# Fitting a nanobody to a HEAT repeat surface

How can a binder cover exposed leucines and valines while accommodating the polar and charged groups beside them? Burying hydrocarbon is generally favorable, but taking water from a polar group is costly unless a new partner replaces it. A largely helical site on a HEAT repeat domain-containing protein from Chloroflexota poses this problem.

Target sequence: MPEFNEEANKYDELKKMANIATDLQLSGKIRVQAINLLGDMATHESLLVLLNLAANDKLPIEERDLALKRAREIIKKGR

Starting nanobody (VHH): QVQLVETGGGLVQPGGSLRLSCTASGFTFSDSLMHWVRQAPGKGLEWLSSINSKGSIISYADSVKGRFTISRDNAKNTLYLQMNSLQPDDTAVYFCARFGFDDSNNLKEYWGQGTQVTVSS

A model of the two together, with the target as the first chain:
Amino acid sequence: MPEFNEEANKYDELKKMANIATDLQLSGKIRVQAINLLGDMATHESLLVLLNLAANDKLPIEERDLALKRAREIIKKGR
Amino acid sequence: QVQLVETGGGLVQPGGSLRLSCTASGFTFSDSLMHWVRQAPGKGLEWLSSINSKGSIISYADSVKGRFTISRDNAKNTLYLQMNSLQPDDTAVYFCARFGFDDSNNLKEYWGQGTQVTVSS
């Protein structure tokens, strides 16, 4: 049976959510879902992605604010 | 190769100010999101601030909002952190950082060596 590389799948999921969150051809509703999934992942790596999204000038302010809110929640939880 | 070098740390009394600099090389600084992070003795990393490539979008951690100011000079490949109203709890090693996905979809983290800030009477 083929063995799944769990770490490679984790990074693929992270990159997929990051791509969805920045794809302006998608609806804002779908981008928001991706941002919330990144917040739910609550890993070191998803935190860094959210911080980059919060500074991404291509996103509407509401989506940048959501990314920052989710990042701050991860930071407070890891304390 | 990517290099980030922080300078400007030192010993300062409570209420004092310091300005940190981070000189960048080995990547296109003017296209990059940049961050300041610190590590207090015996503690984990604490994110402080982020700035986009143009300097038009800036965010701060609640612990430093109103006291710290991030800025950048893209012509000099330099990131700055102005720190005012420093308190003993601000004692830490301060790092500038860059995060991004590489061609293999791995999230890469680049950190400087850090500069020590000590706030003490």

All structures and outcomes here are computed, and only experiments could confirm them. Numbering runs sequentially along each chain, without an antibody scheme. Each mutant is compared with the parent sequence, meaning the best design so far.

## N52M

Can methionine replace the binder's N52 in CDR2?

Result: The mutant is far inferior by the score. Asparagine rests against target A55, whereas the methionine mutant cannot be placed reliably. The longer side chain may fit poorly, but there are no trustworthy contacts to confirm this.

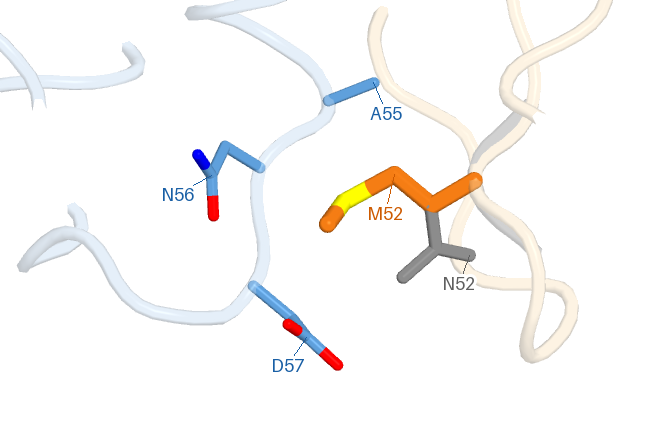
N52M laid onto the parent's pose near target A55, N56 and D57, with the old side chain gray, the new one orange and target residues blue. These views use one predicted model apiece and draw its polar contacts as dashes; the text follows the consensus of the predictions, so the two can differ.

## L33P and N105G

What follows from putting proline in CDR1 and glycine in CDR3?

Result: The pair is superior by the score and enters the parent sequence. Binder L33 lies against target N52 and A55, which proline only grazes. Binder N105 meets target K15, while glycine just brushes K15 and Y11. Binder I57 also loses target A55, and binder D62 its salt bridge to target R72. These thinner contacts do not explain the gain.

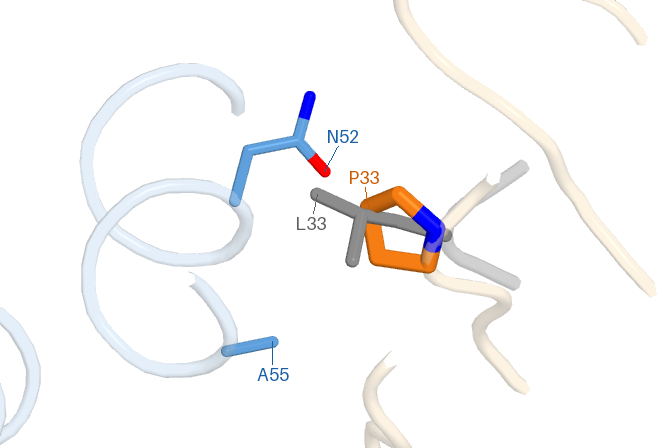
L33P beside target N52 and A55.

## L107T

Will threonine serve in place of this CDR3 leucine?

Result: By the score, L107T is far inferior. Leucine reaches target L14, E45, L48 and V49; threonine keeps only E45. The shorter, more polar residue probably leaves a hydrophobic patch uncovered.

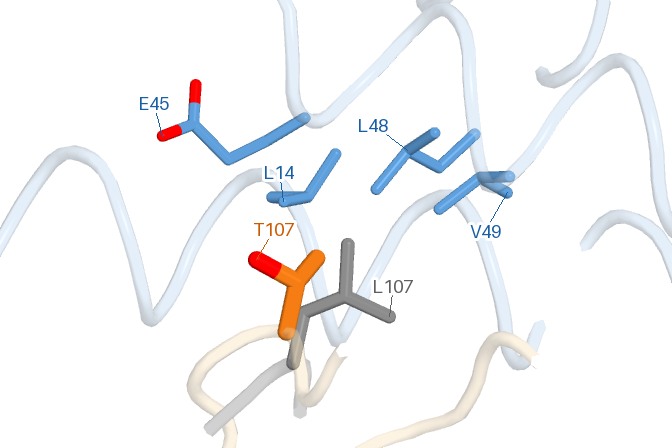
L107T with target L14, E45, L48 and V49.

## H35E and S59D

How does the site receive new acids in CDR1 and CDR2?

Result: This mutant is far inferior by the score. In the parent, binder H35 touches target L51 and hydrogen-bonds to target N52, while binder S59 meets target L68. No dependable arrangement emerges for the mutant. Carboxylates beside leucines may be costly, though neither mutation is tested alone.

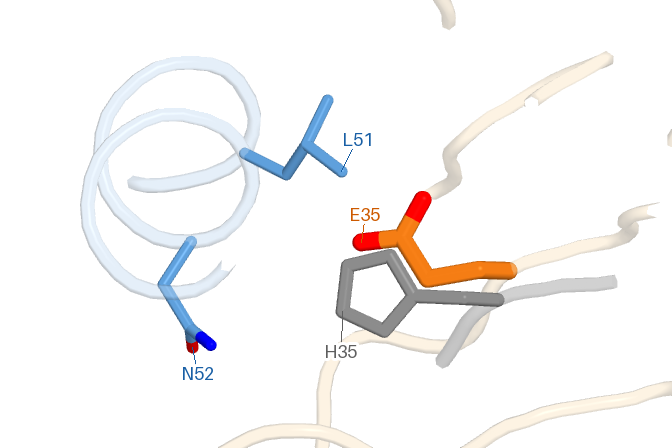
H35E beside target L51 and N52.

## F101Q and E109Y

What if CDR3 gives up one aromatic ring and gains another?

Result: The exchange proves far inferior by the score. Binder F101 covers target L14, K15, A18 and V49, and binder E109 hydrogen-bonds to target H44. The mutant's placement is uncertain, so lost nonpolar cover, a lost hydrogen bond or both could be responsible.

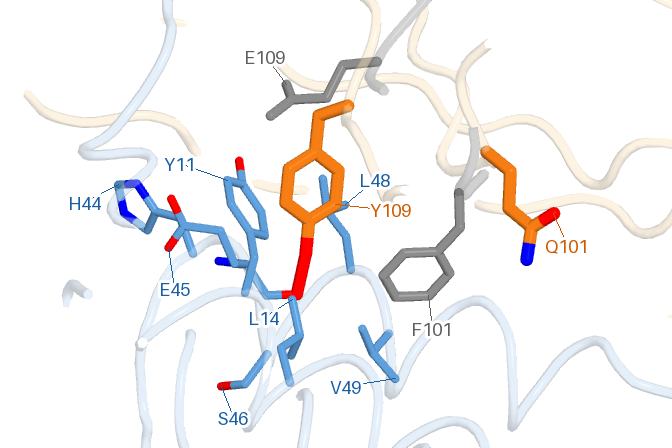
F101Q and E109Y among target residues including L14, H44, E45, L48 and V49.

## I57A

Is a methyl group enough at this CDR2 position?

Result: I57A is far inferior by the score. Isoleucine lies against target D57 and R64, whereas alanine scarcely reaches target A54 and R64. Even charged residues offer carbon surfaces for packing, and alanine seems too short to use them.

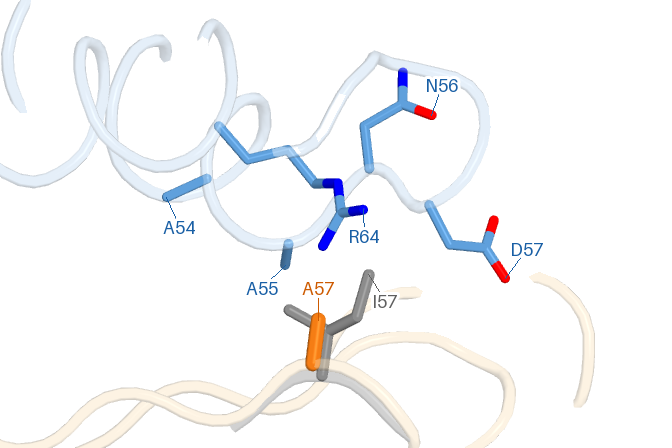
I57A near target A54, D57 and R64.

## L107F

How does phenylalanine compare with leucine at binder position 107?

Result: Superior by the score, L107F joins the parent sequence. The ring keeps target L14, E45, L48 and V49 and adds Y11, which binder N106 now also touches. A broader hydrophobic side chain appears to cover this patch more fully.

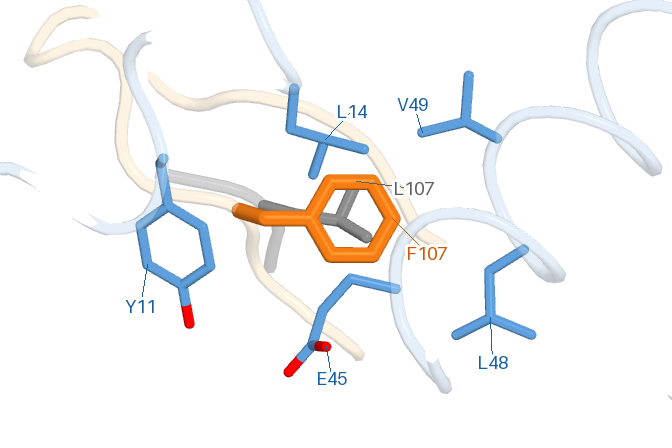
L107F with target Y11, L14, E45, L48 and V49.

## F107R

With target E45 nearby, what does arginine do at the same position?

Result: The mutant is far inferior by the score. Arginine forms a salt bridge with target E45 but gives up Y11, L14, L48 and V49, and binder N106 loses Y11 too. One ion pair apparently cannot repay so much lost packing.

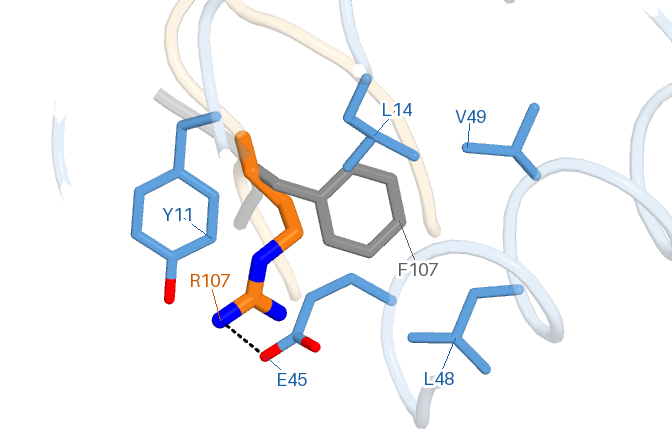
F107R with target Y11, L14, E45, L48 and V49.

## G100T

What happens when this CDR3 glycine becomes threonine?

Result: G100T is superior by the score and is carried forward. Glycine skims target N52, and threonine has no persistent target contact, but binder H35 now packs against that asparagine. The benefit may be indirect, perhaps through a less flexible loop.

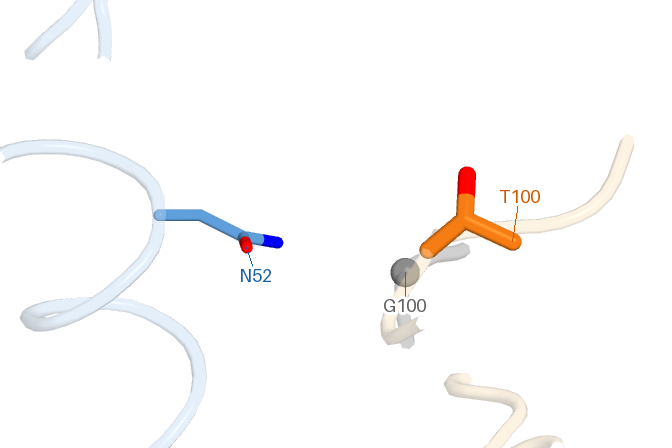
G100T near target N52.

## G105N

Does restoring the binder's original asparagine at 105 matter?

Result: The two are about level by the score, so the parent sequence keeps glycine. Asparagine settles against target K15, where glycine only brushes N9, Y11 and K15. A closer contact need not improve a design.

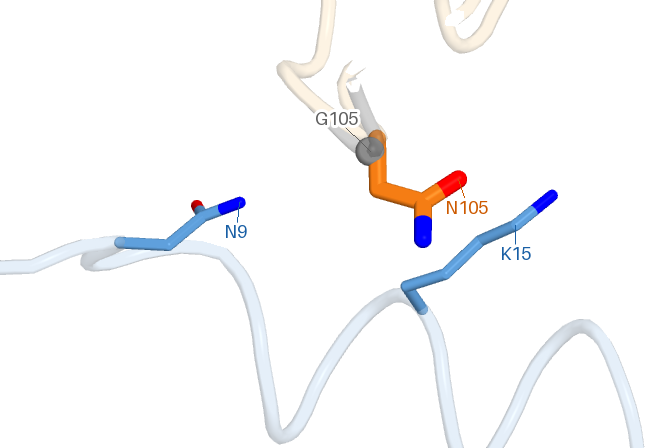
G105N near target N9 and K15.

## E109W

Binder E109 in CDR3 sits near another acid, target E45. What does tryptophan do here?

Result: By the score, the mutant is far inferior. Tryptophan removes the like-charge pairing and lies against target E45 and L48, but loses glutamate's packing and hydrogen bond with target H44. The bond from binder N106 to target N9 also disappears. These polar links may outweigh any repulsion relieved.

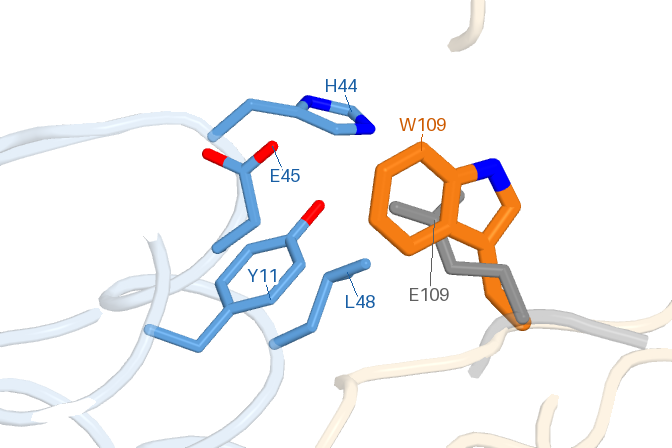
E109W with target Y11, H44, E45 and L48.

## S59R and F99H

How do arginine in CDR2 and histidine in CDR3 fare together?

Result: The combination is inferior by the score. R59 keeps target L68, adding a salt bridge to target D65 and a hydrogen bond to the A54 backbone, but approaches the target's positive R64. H99 keeps phenylalanine's contacts and adds hydrogen bonds to target N52 and the L48 backbone. Repulsion or the cost of shedding water may outweigh the new bonds; the two mutations' effects cannot be separated.

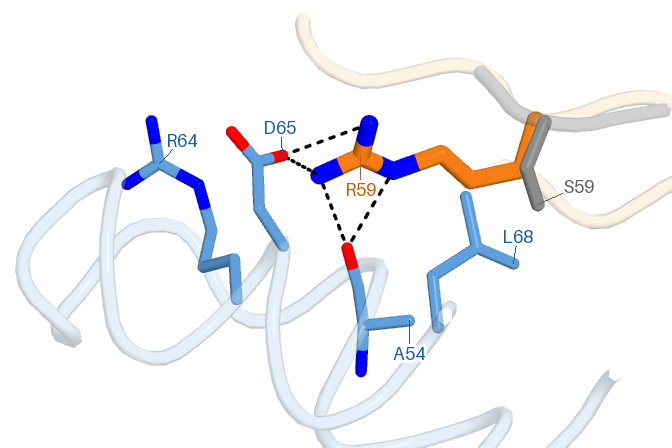
S59R among target A54, R64, D65 and L68.

## F99P and N106G

Suppose CDR3 takes a rigid proline and a flexible glycine at once?

Result: This mutant comes out far inferior by the score. Like phenylalanine, P99 touches target L48 and keeps a backbone hydrogen bond to target N52. G106 loses asparagine's bond to target N9 and most of its contact with Y11. That loss, the missing ring or an altered loop shape could each contribute.

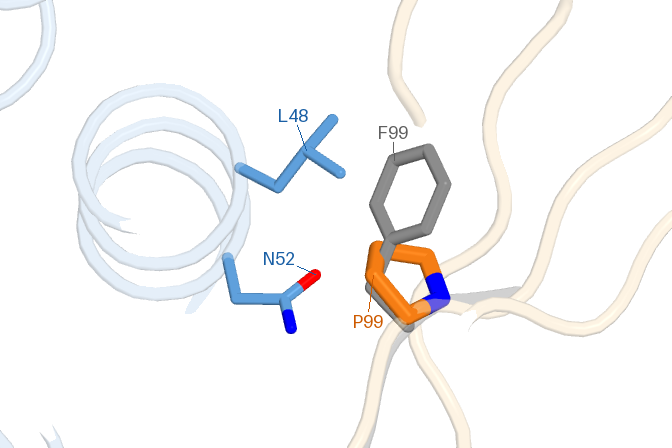
F99P beside target L48 and N52.

## N52L

Can leucine, close to asparagine in size, replace binder N52?

Result: N52L is far inferior by the score. Leucine retains target A55 and adds D57, and binder S53 and S59 gain hydrogen bonds. However, binder I57 leaves target D57 and R64, and the salt bridge from binder D62 to target R72, present again in this parent, breaks. The mutation seems to shift CDR2 unfavorably.

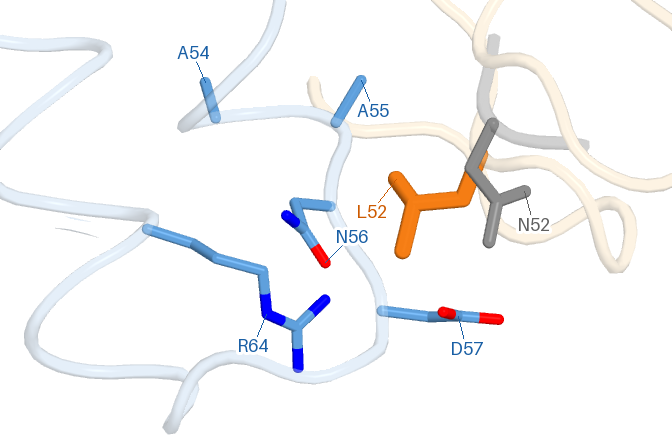
N52L near target A55, D57 and R64.

## F99N

Can a small amide do the work of the ring at binder position 99?

Result: Asparagine is far inferior by the score. Contact with target L48 and the backbone bond to target N52 both persist, although binder H35 no longer packs against N52. The ring may cover L48 better or support its neighbors, but the contacts explain the drop only partly.

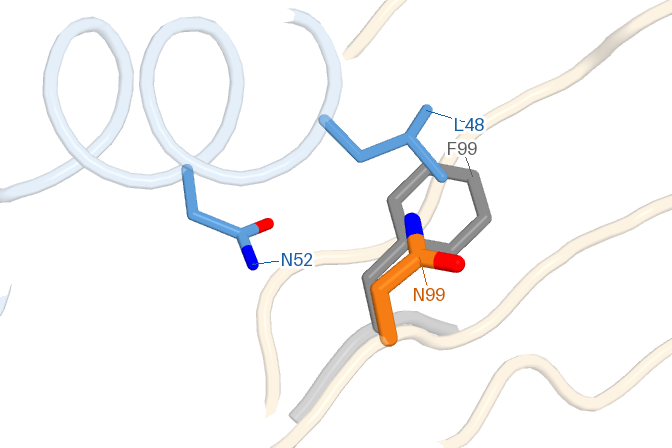
F99N beside target L48 and N52.

## N106P

What does proline do at position 106 of CDR3?

Result: The mutant is inferior by the score. Asparagine hydrogen-bonds to target N9 and leans on Y11, while proline makes no lasting target contact. Losing this hold on the target's loop is a plausible cause.

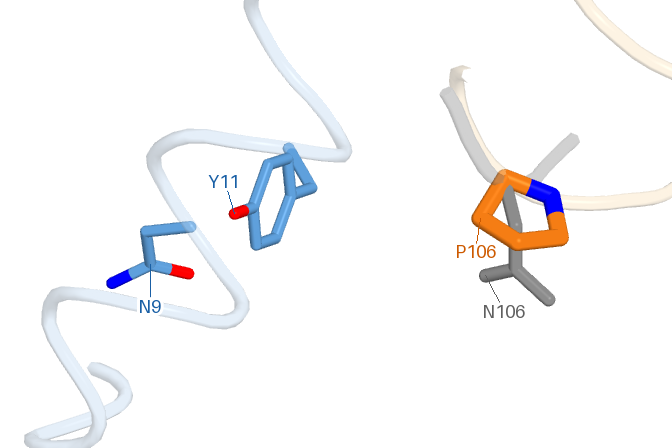
N106P near target N9 and Y11.

## T100P and F107L

How does CDR3 fare with proline at 100 and leucine back at 107?

Result: Together they are inferior by the score. Neither threonine nor proline steadily touches the target. Leucine gives up target Y11, and binder N106 loses its bond to target N9. This agrees with the earlier preference for phenylalanine, though proline may also contribute.

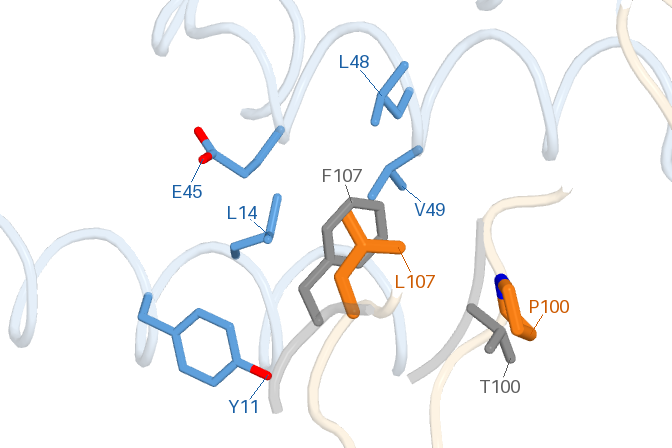
T100P and F107L with target Y11, L14, E45, L48 and V49.

## What this target wants

The best design carries L33P, G100T, N105G and L107F. It is far superior to the start by the score, and its interface is predicted with confidence.

Final sequence: QVQLVETGGGLVQPGGSLRLSCTASGFTFSDSPMHWVRQAPGKGLEWLSSINSKGSIISYADSVKGRFTISRDNAKNTLYLQMNSLQPDDTAVYFCARFTFDDSGNFKEYWGQGTQVTVSS

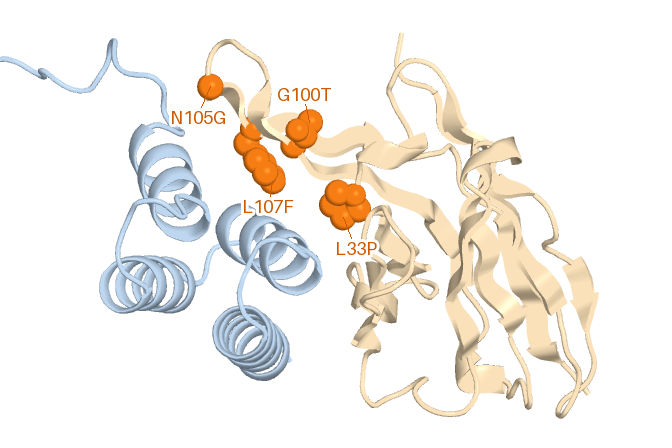
The final complex, with the target pale blue, the binder pale orange and side chains that differ from the start as orange spheres.

The predictions favor large hydrophobic CDR3 side chains over target L14, L48 and V49. Phenylalanine is the best residue tried at binder positions 107 and 99, and F101 shares that surface, although it is never changed alone. Around this core, they favor binder N106 and E109 as hydrogen-bond partners for target N9 and H44, and threonine over glycine at 100. Position 105 accepts glycine or asparagine.

Elsewhere, the predictions favor keeping the binder's small, polar N52 and bulky I57. Binder H35 bonds to target N52, framework W47 covers target L51 and I75, and binder K54 and D62 pair with target D57 and R72, though none of these is tested separately.

The predictions discourage small or charged residues on the hydrophobic patch, methionine or leucine at binder position 52, and trading established packing for an extra salt bridge or hydrogen bond.